# A three-helix minibinder on the face of RutA

## The surface under the binder

The target was pyrimidine monooxygenase RutA from Pseudomonadota, an enzyme that opens the uracil ring. The binder, a 77-residue minibinder, covered a patch of mixed character. At its center lay an apolar strip formed by target residues M288, L292, I294, L303 and F310. Basic residues R142, K230 and R302 stood around it, and a pocket lined by F26, A207, F225 and S227 opened at one edge. Helices 2 and 3 of the binder supplied most of the contacts, with acids facing the basic residues and apolar side chains over the strip.

Every structure and outcome below is a prediction model's view of the interface, not a laboratory result.

Target sequence: MSNSQAHAAPRIHPLMNDQKLKLGVFGMNCSNGLIISEAPTTFEMTWQQALQIVTKADQMGFEIALPLGRWRGFGGKTNFNGTSFETYTFAAAMAQATKNIGVFATSHVSTVHPVVAAKQAATIDHISGGRFGINLVMGWFRPEMEMFGGSMREHDLRYAYGDEWLDIVQRIWSTDEPFDHEGQFFQLKGVQGDPKPLQQRPCLINAGTSGAGMDFAAKNVDFAFASVDKVENIKKFMAVKDIARSKYHRNVGVCASALVIARDSEDEAHAVYQSILEHGDWVAAKNMMAVLGIESQSFNERLAKSQEKFVAGYGTNALIGTPRQIVEQLQVYSEQGLQGVVLYFLDYVKELDYFDQKIMPLLREAGLRH

Starting design, the first reference: MSETDEMIERVNNIFEKLEEDEDESEDESRERMQMAQELLMKLLEEEEETNDEDLYEKVEKLLDRFQFIKAQRMFMI

Modelled complex:
């Protein structure tokens, strides 16, 4: 039996607003952010800078502050992401420090017990006044998973594991009576958790863009986050909406992430991109490719060039140019069906301020923001 | 079909499985990713030796598609 407070109208997550192009900031909790380079002004993450970035994004009216889920670095001279803040505790601090922005944990389902995650999520939802969400990650980074003593056999069934994990979490949030759970991966007794979230369900997102990952997103999440490597591939990600509607009778939005390099002139913006590549940490980049099972034994210039997006964009299409050129590119993203973009930068603090001063007004003029 | 055409078809088949095989294991994924790269290296060497414009364009499309697959996989980590 729920108490009378459980019947109050649920809070609505900021990501559910009616903005034509939702905006966020991504990776501010990790050293280097998403740039695998020693280029001048590359983000040197500190707590003070992360706090400054998220509070600025909140003041700008952004809908989402999205941390990276990282447990170890990738080596190389940068030790890319070698220093990182844990995402549930980071989200809790950011919830208290902000007023309107959606705050997220990036949760590897294999590293956090679902009972713990459900309690943490409900707590942060209360701290934030209904602004908490979870980016669900099934995880294929074997060295991180092994730090937690996890079985690699469980990784072969990771979406089945993720489904059961999420079922437990959602049941804790929605049910007033203690329950037992006897599943494929979890055997639990007397499970319960209070308080309940202020939202009907905390916002869920996931990066499912292929096969079982896309089906998981279609089944479970409010927004799928796509890695857009080039504009003509954006339409491929819209399939998640069709699956959600036809198979699961749900609506799922689609957002992307992007590196933004905006300067007063096109030549200046491209020079920054070239500086990132010139100072690239190719040892760290190679170590990331090894996560996928790719062992680089020989050099080929065209293959190396095709991989430069990992150094300067984390595999995505970088948005490079003047403020007007950035808005034109974001207009194309919106026209192709993307409902939002989480942004990352070489120098988060200065470039987010530049974005506010030079790009936000143009987004309003273009009708992408109001 | 030619030896080059057979390699291109093998790469396309690998990419299809990487994008569509719902039962792909971690070991299968790693093997497929490595095999695709090895075949692409061979195709790149063949193009450089022959300067075949048609092959150059085909390899560009394969490199583009491989980049897409790598980007999706890294973003899910």
């Amino acid at each position: 039996m729920s108490n009378s407070q459980a019947h109050a109208a649920p809070r609505i997550h900021p990501l559910m607003n009616d903005q034509k192009l939702k905006l966020g900031v991504f990776g501010m909790n990790c050293s280097n952010g998403l740039i695998i380079s020693e280029a001048p002004t590359t983000f040197e993450m500190t707590w003070q800078q992360a706090l400054q970035i998220v509070t600025k994004a909140d003041q700008m009216g952004f809908e989402i502050a999205l941390p990276l889920g990282r447990w170890r670095g990738f080596g190389g001279k940068t030790n890319f992401n070698g220093t990182s803040f844990e995402t549930y505790t980071f989200a809790a601090a950011m919830a208290q420090a902000t007023k309107n922005i959606g705050v997220f944990a990036t949760s590897h389902v294999s590293t956090v017990h679902p009972v713990v995650a459900a309690k943490q999520a409900a707590t942060i939802d209360h701290i934030s006044g209904g602004r908490f969400g979870i980016n669900l990650v099934m995880g294929w980074f074997r060295p991180e998973m092994e730090m937690f003593g996890g079985s690699m056999r469980e990784h072969d069934l990771r979406y089945a594991y993720g489904d059961e994990w999420l079922d437990i979490v959602q049941r804790i949030w929605s049910t007033d009576e203690p329950f037992d759970h006897e599943g494929q991966f979890f055997q639990l007794k007397g499970v319960q958790g209070d308080p309940k979230p202020l939202q009907q369900r905390p916002c869920l997102i996931n990066a499912g863009t292929s096969g079982a990952g896309m089906d998981f997103a279609a089944k479970n999440v409010d927004f799928a986050f796509a890695s857009v490597d080039k504009v003509e591939n954006i339409k491929k990600f819209m399939a998640v909406k069709d699956i959600a509607r036809s198979k699961y009778h749900r609506n799922v939005g689609v957002c992307a992430s992007a590196l933004v390099i905006a300067r007063d002139s096109e030549d200046e913006a491209h020079a920054v991109y070239q500086s990132i590549l010139e100072h690239g940490d190719w040892v760290a980049a190679k170590n990331m490719m090894a996560v996928l099972g790719i062992e680089s034994q020989s050099f080929n210039e065209r293959l190396a060039k095709s991989q430069e997006k990992f150094v300067a964009g984390y595999g995505t299409n970088a948005l490079i140019g003047t403020p007007r050129q950035i808005v034109e590119q974001l207009q194309v993203y919106s026209e192709q069906g993307l409902q939002g973009v989480v942004l990352y930068f070489l120098d988060y603090v200065k470039e987010l301020d530049y974005f506010d001063q030079k790009i936000m007004p143009l987004l309003r003029e273009a009708g992408l923001r109001h | 079909m030619s030896e080059t055409d057979e390699m291109i078809e093998r790469v396309n088949n690998i990419f299809e499985k990487l994008e569509e095989d719902e039962d792909e294991s971690e070991d299968e994924s790693r093997e497929r990713m490595q095999m695709a790269q090895e075949l692409l290296m061979k195709l790149l060497e063949e193009e450089e030796e022959t300067n075949d414009e048609d092959l150059y364009e085909k390899v560009e499309k394969l490199l583009d598609r491989f980049q897409f697959i790598k980007a999706q996989r890294m973003f899910m980590i």

## The R142 corner, the aromatic pocket and the helix 3 backbone

The first variant combined E26R, Q34L and K70R, and it ranked worse, so the reference stood. Binder E26, on helix 2, had formed a salt bridge with target R142. R26 lost it and lay against W140 instead. L34 kept its contact with E295 but not the side-chain hydrogen bond to that residue's backbone, while R70 gained a hydrogen bond to S306. Like charges at R26 and R142 probably hurt, though the three substitutions were not separated.

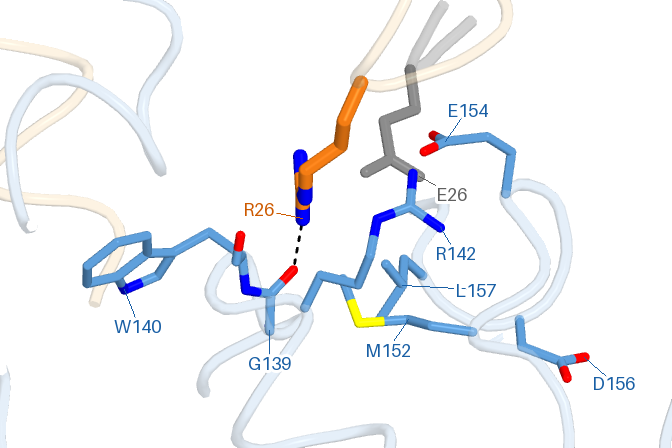
Close-up of E26R, with the old side chain gray, the new one orange and target residues, including W140, R142 and E154, blue. The close-ups each come from a single predicted structure, whose polar contacts are dashed; the discussion ignores those that don't recur across predictions.

Next came L63I, A71K and F75E, all on helix 3. The predicted loss was large, and none was kept. In the reference, L63 touched L303, A71 met G315, and F75 filled the pocket of F26, A207, F225, A226, S227 and S257. The variant could not be placed confidently, so its new contacts cannot be read. Putting a charge into that largely apolar pocket is a plausible cause, but not an isolated one.

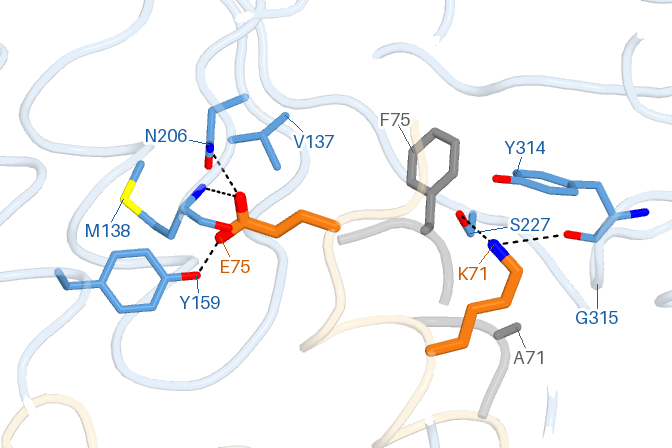
Close-up of F75E and A71K, with target residues including S227, Y314 and G315.

A third variant carried E22A, E60P and R73P. Predicted affinity fell, and the reference was unchanged. E22 sat in the loop before helix 2, with only slight contact to A212; A22 met M214 and D215. On helix 3, P60 lost the salt bridge E60 had made with R302, and P73 traded L292 for W140. The whole binder also shifted on the target. Proline tends to disrupt helices, which may explain the shift.

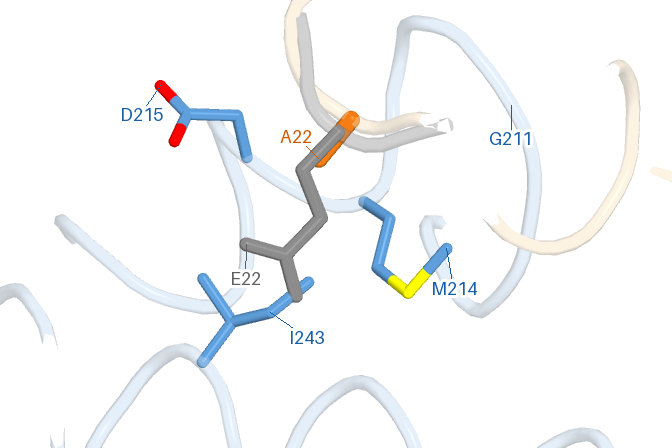
Close-up of E22A, the old binder laid onto the new pose, with target residues G211, M214, D215 and I243.

## Around R302, K236 and the E295 backbone

L44H on helix 2 and F68Y on helix 3 were tried together and left predicted affinity about where it was; neither was adopted. H44 still lay against N300 and R302 and added hydrogen bonds to both, while the nearby E48 lost its own bond to N300. Y68 kept all the contacts of F68, with D229, N233, K236 and F237. The aromatic ring was conserved, which fits the flat result.

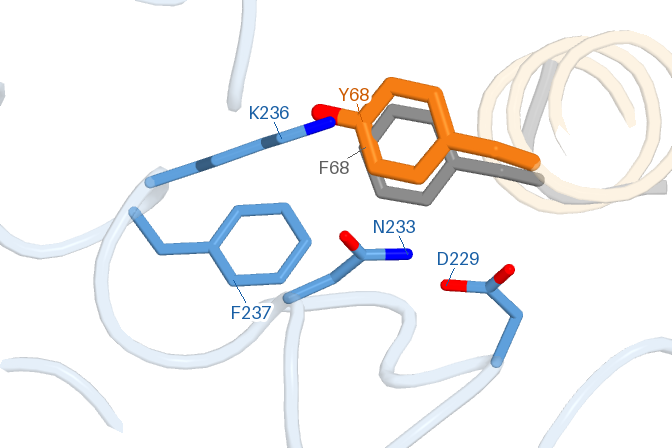
Close-up of F68Y, with target residues D229, N233, K236 and F237.

R30G, Q34K and F75N made up the next variant, a predicted loss that left the reference in place. The side chain of R30 had hydrogen-bonded to the backbone of A290 and V291; glycine has no side chain to do so. K34 gave up the bond Q34 made to the E295 backbone, although Q37 picked up a similar one. N75 kept A207 and S227 and bonded to the F225 backbone, but lost the rest of the pocket. The missing R30 bonds may have mattered most, but the grouping leaves that open.

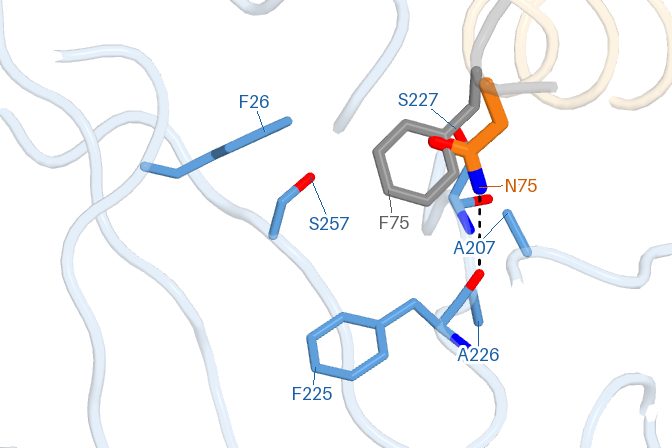
Close-up of F75N, with target residues F26, A207, F225, A226, S227 and S257.

## The A212–R158 edge and the S306 loop

E22D and A71I were then introduced as a pair. The variant ranked better, and both substitutions were carried into a new reference. D22 formed a backbone hydrogen bond to R158, and its neighbor D21 gained a salt bridge with the same residue. On helix 3, I71 reached D229, G315 and T316, where A71 had touched only G315. The larger apolar side chain probably covered more surface, but the pair does not show which change helped.

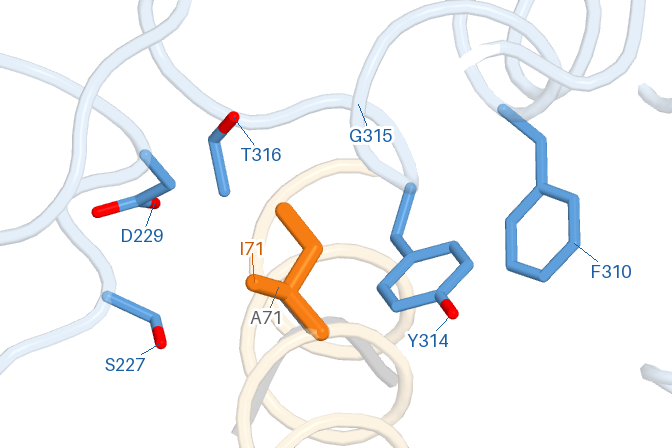
Close-up of A71I, with target residues including D229, G315 and T316.

On that reference, E60D, Q67N and F68Y were combined along helix 3. This too was a predicted gain, and all three entered the reference. D60 preserved the salt bridge with R302. Q67 had made only slight contacts around S306 and G315, whereas the side chain of N67 hydrogen-bonded to the S306 backbone. Y68 kept D229 and F237 and added K236. The new bond at N67 is a reasonable candidate for the gain, since F68Y had accompanied no change earlier.

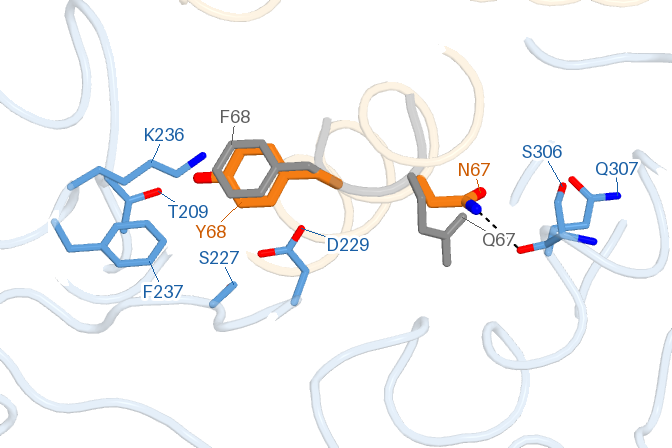
Close-up of F68Y and Q67N, with target residues including D229, K236, F237 and S306.

## The R158 loop, the apolar strip and the pocket again

D23E, S29K and L63M followed, with no clear change in predicted affinity, and the reference kept its original residues. D23 had used its side chain to bond to the backbone of R158, Y159 and A160; E23 retained only contact with L157. K29 came near R158, a like charge. M63 touched R302 and L303 as well as S306. Losses and gains may have offset each other, helped by a new salt bridge from E26 to R158.

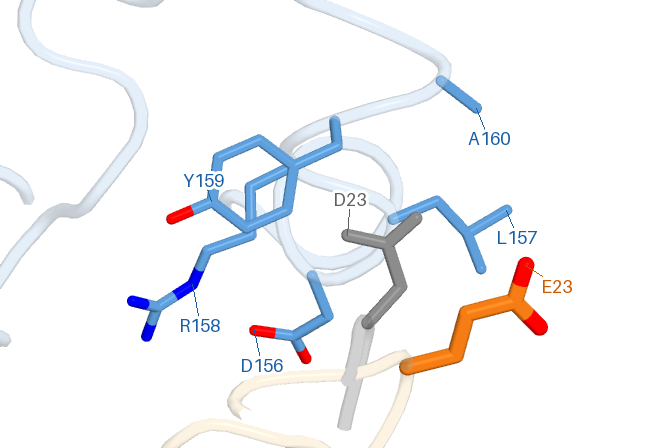
Close-up of D23E, with target residues D156, L157, R158, Y159 and A160.

With E19M, Y56F and K70I, the ranking again stayed about level, and nothing was carried forward. M19 kept the backbone bond to S210, and F56 kept both its backbone bond to R302 and its contact with that side chain. I70 lost the hydrogen bond K70 made to Q307 and the contact with L292, but held I294 and met F310. An apolar side chain suits that strip, which may have made up for the lost bond.

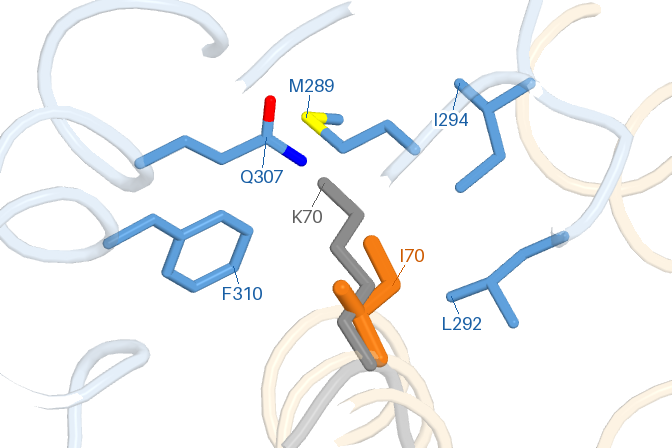
Close-up of K70I, with target residues M289, L292, I294, Q307 and F310.

D27E, N67S and F75Y produced a large predicted loss, and the reference stood. D27 on helix 2 had a salt bridge with R142; E27, one carbon longer, made no lasting contact. S67 preserved the bond to the S306 backbone. Y75 hydrogen-bonded to S257 and touched A207, yet no longer met F26, L34 or T316. The lost charge pair at R142 is one possible reason, but the contacts do not settle it.

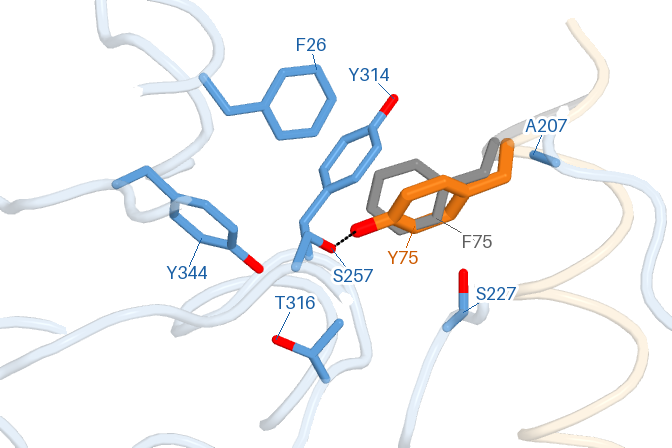
Close-up of F75Y, with target residues including F26, A207, S227, S257 and T316.

## R142 and A290 once more, and the floor of the strip

In the next variant, E26Y, R30E and N67H were made together. It ranked far worse and was set aside. Y26 exchanged the salt bridge with R142 for contacts with G139, W140 and M152. E30 paired with R142 instead, but lost the hydrogen bonds R30 had made to the A290 and V291 backbone. H67 gave up S306 and bonded to the G315 backbone. Losing the R30 bonds may have contributed, as it may have in the variant with R30G.

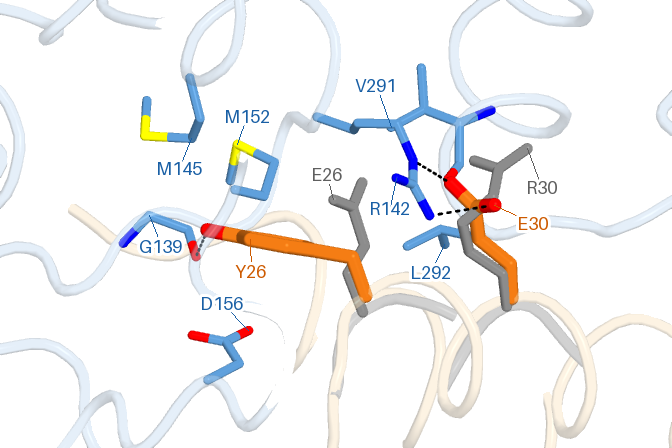
Close-up of E26Y and R30E, with target residues including G139, R142, M152 and V291.

Y56F, F75A and M76E came next, and predicted affinity held roughly steady; the reference did not change. F56 again matched Y56 at R302. A75 left only slight contact with A207 and S227, yet no clear penalty followed. E76 kept the backbone-to-backbone hydrogen bond with G139, which does not depend on the side chain. The contacts do not explain why so much of the pocket could be vacated.

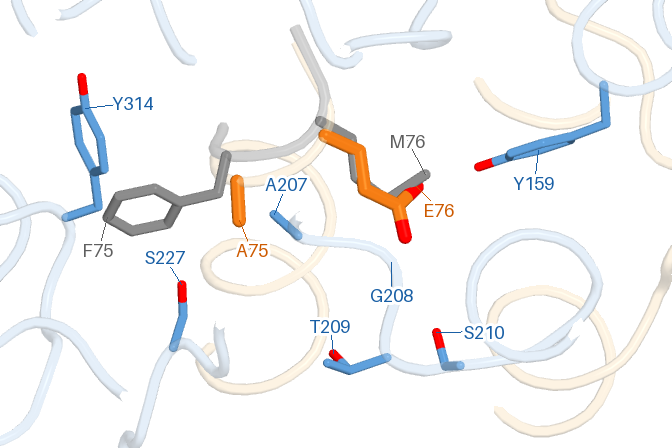
Close-up of M76E and F75A, with target residues including Y159, A207, S227 and Y314.

E24D, in the loop, and M74E, on helix 3, formed a pair with a severe predicted loss, and neither was retained. E24 had little contact with D156 and R158. M74 sat among M288, L292, F310 and Y314. The variant's pose was too uncertain to read. A charge set against that apolar cluster is the likelier culprit, though M74E was not tested alone.

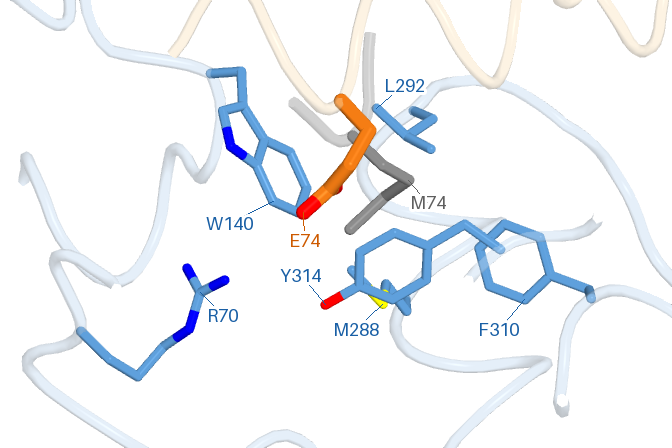
Close-up of M74E, with target residues R70, W140, M288, L292, F310 and Y314.

The last variant joined E26K, L44V and Y56V. It ranked far worse, leaving the reference intact. K26 made no stable contact, so the salt bridge with R142 was gone. V44 kept N300 and R302 but lost L303, and V56 kept its backbone bond to R302 without the side-chain contact. Like charge at K26 and R142 offers one explanation, with the smaller side chains at 44 and 56 as others.

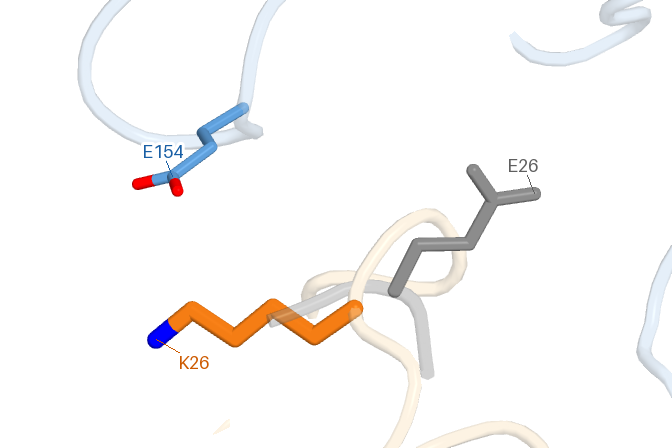
Close-up of E26K, the old binder laid onto the new pose, with target residue E154.

The best design overall was therefore the reference carrying E22D, E60D, Q67N, F68Y and A71I. It ranked far better than the starting design, with a confidently predicted interface.

Final design: MSETDEMIERVNNIFEKLEEDDDESEDESRERMQMAQELLMKLLEEEEETNDEDLYEKVDKLLDRFNYIKIQRMFMI

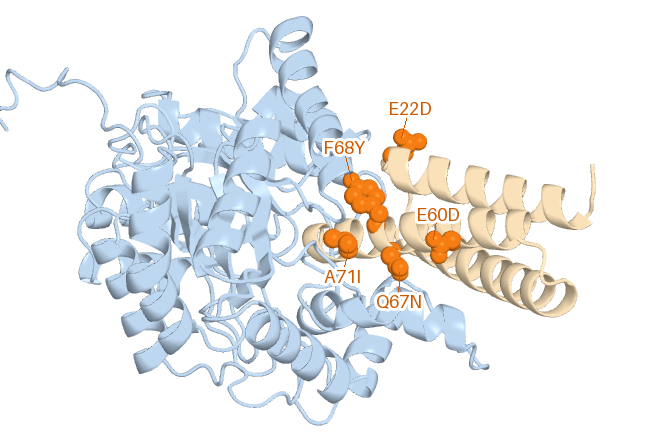
The whole final complex, with the target pale blue, the binder pale orange and the side chains that differ from the start as orange spheres.

## What this surface wants from a binder

The predictions favor acids facing the target's basic residues. Near R142, that means E26 and D27: arginine, lysine and tyrosine at 26, and glutamate at 27, all appeared in variants that lost. At R302, D60 served well, while proline at 60 came with a loss. D22 accompanied a gain and A22 a loss, while D23E was tolerated in its group.

R30 and Q34 are best kept for their side-chain bonds to the target backbone, since every replacement tried there came in a losing variant. N67 is the favored choice facing S306; serine made the same bond but sat in a losing group.

Over the apolar strip, M74 should stay uncharged, and isoleucine suits 71 better than lysine on present evidence. Position 70 accepted isoleucine without clear cost. An aromatic residue at 56 looks safer than valine, and either phenylalanine or tyrosine works at 68. F75 remains the least settled: glutamate, asparagine and tyrosine accompanied losses, but alanine did not. Most substitutions were tested in groups, so these preferences are leads to be tested singly.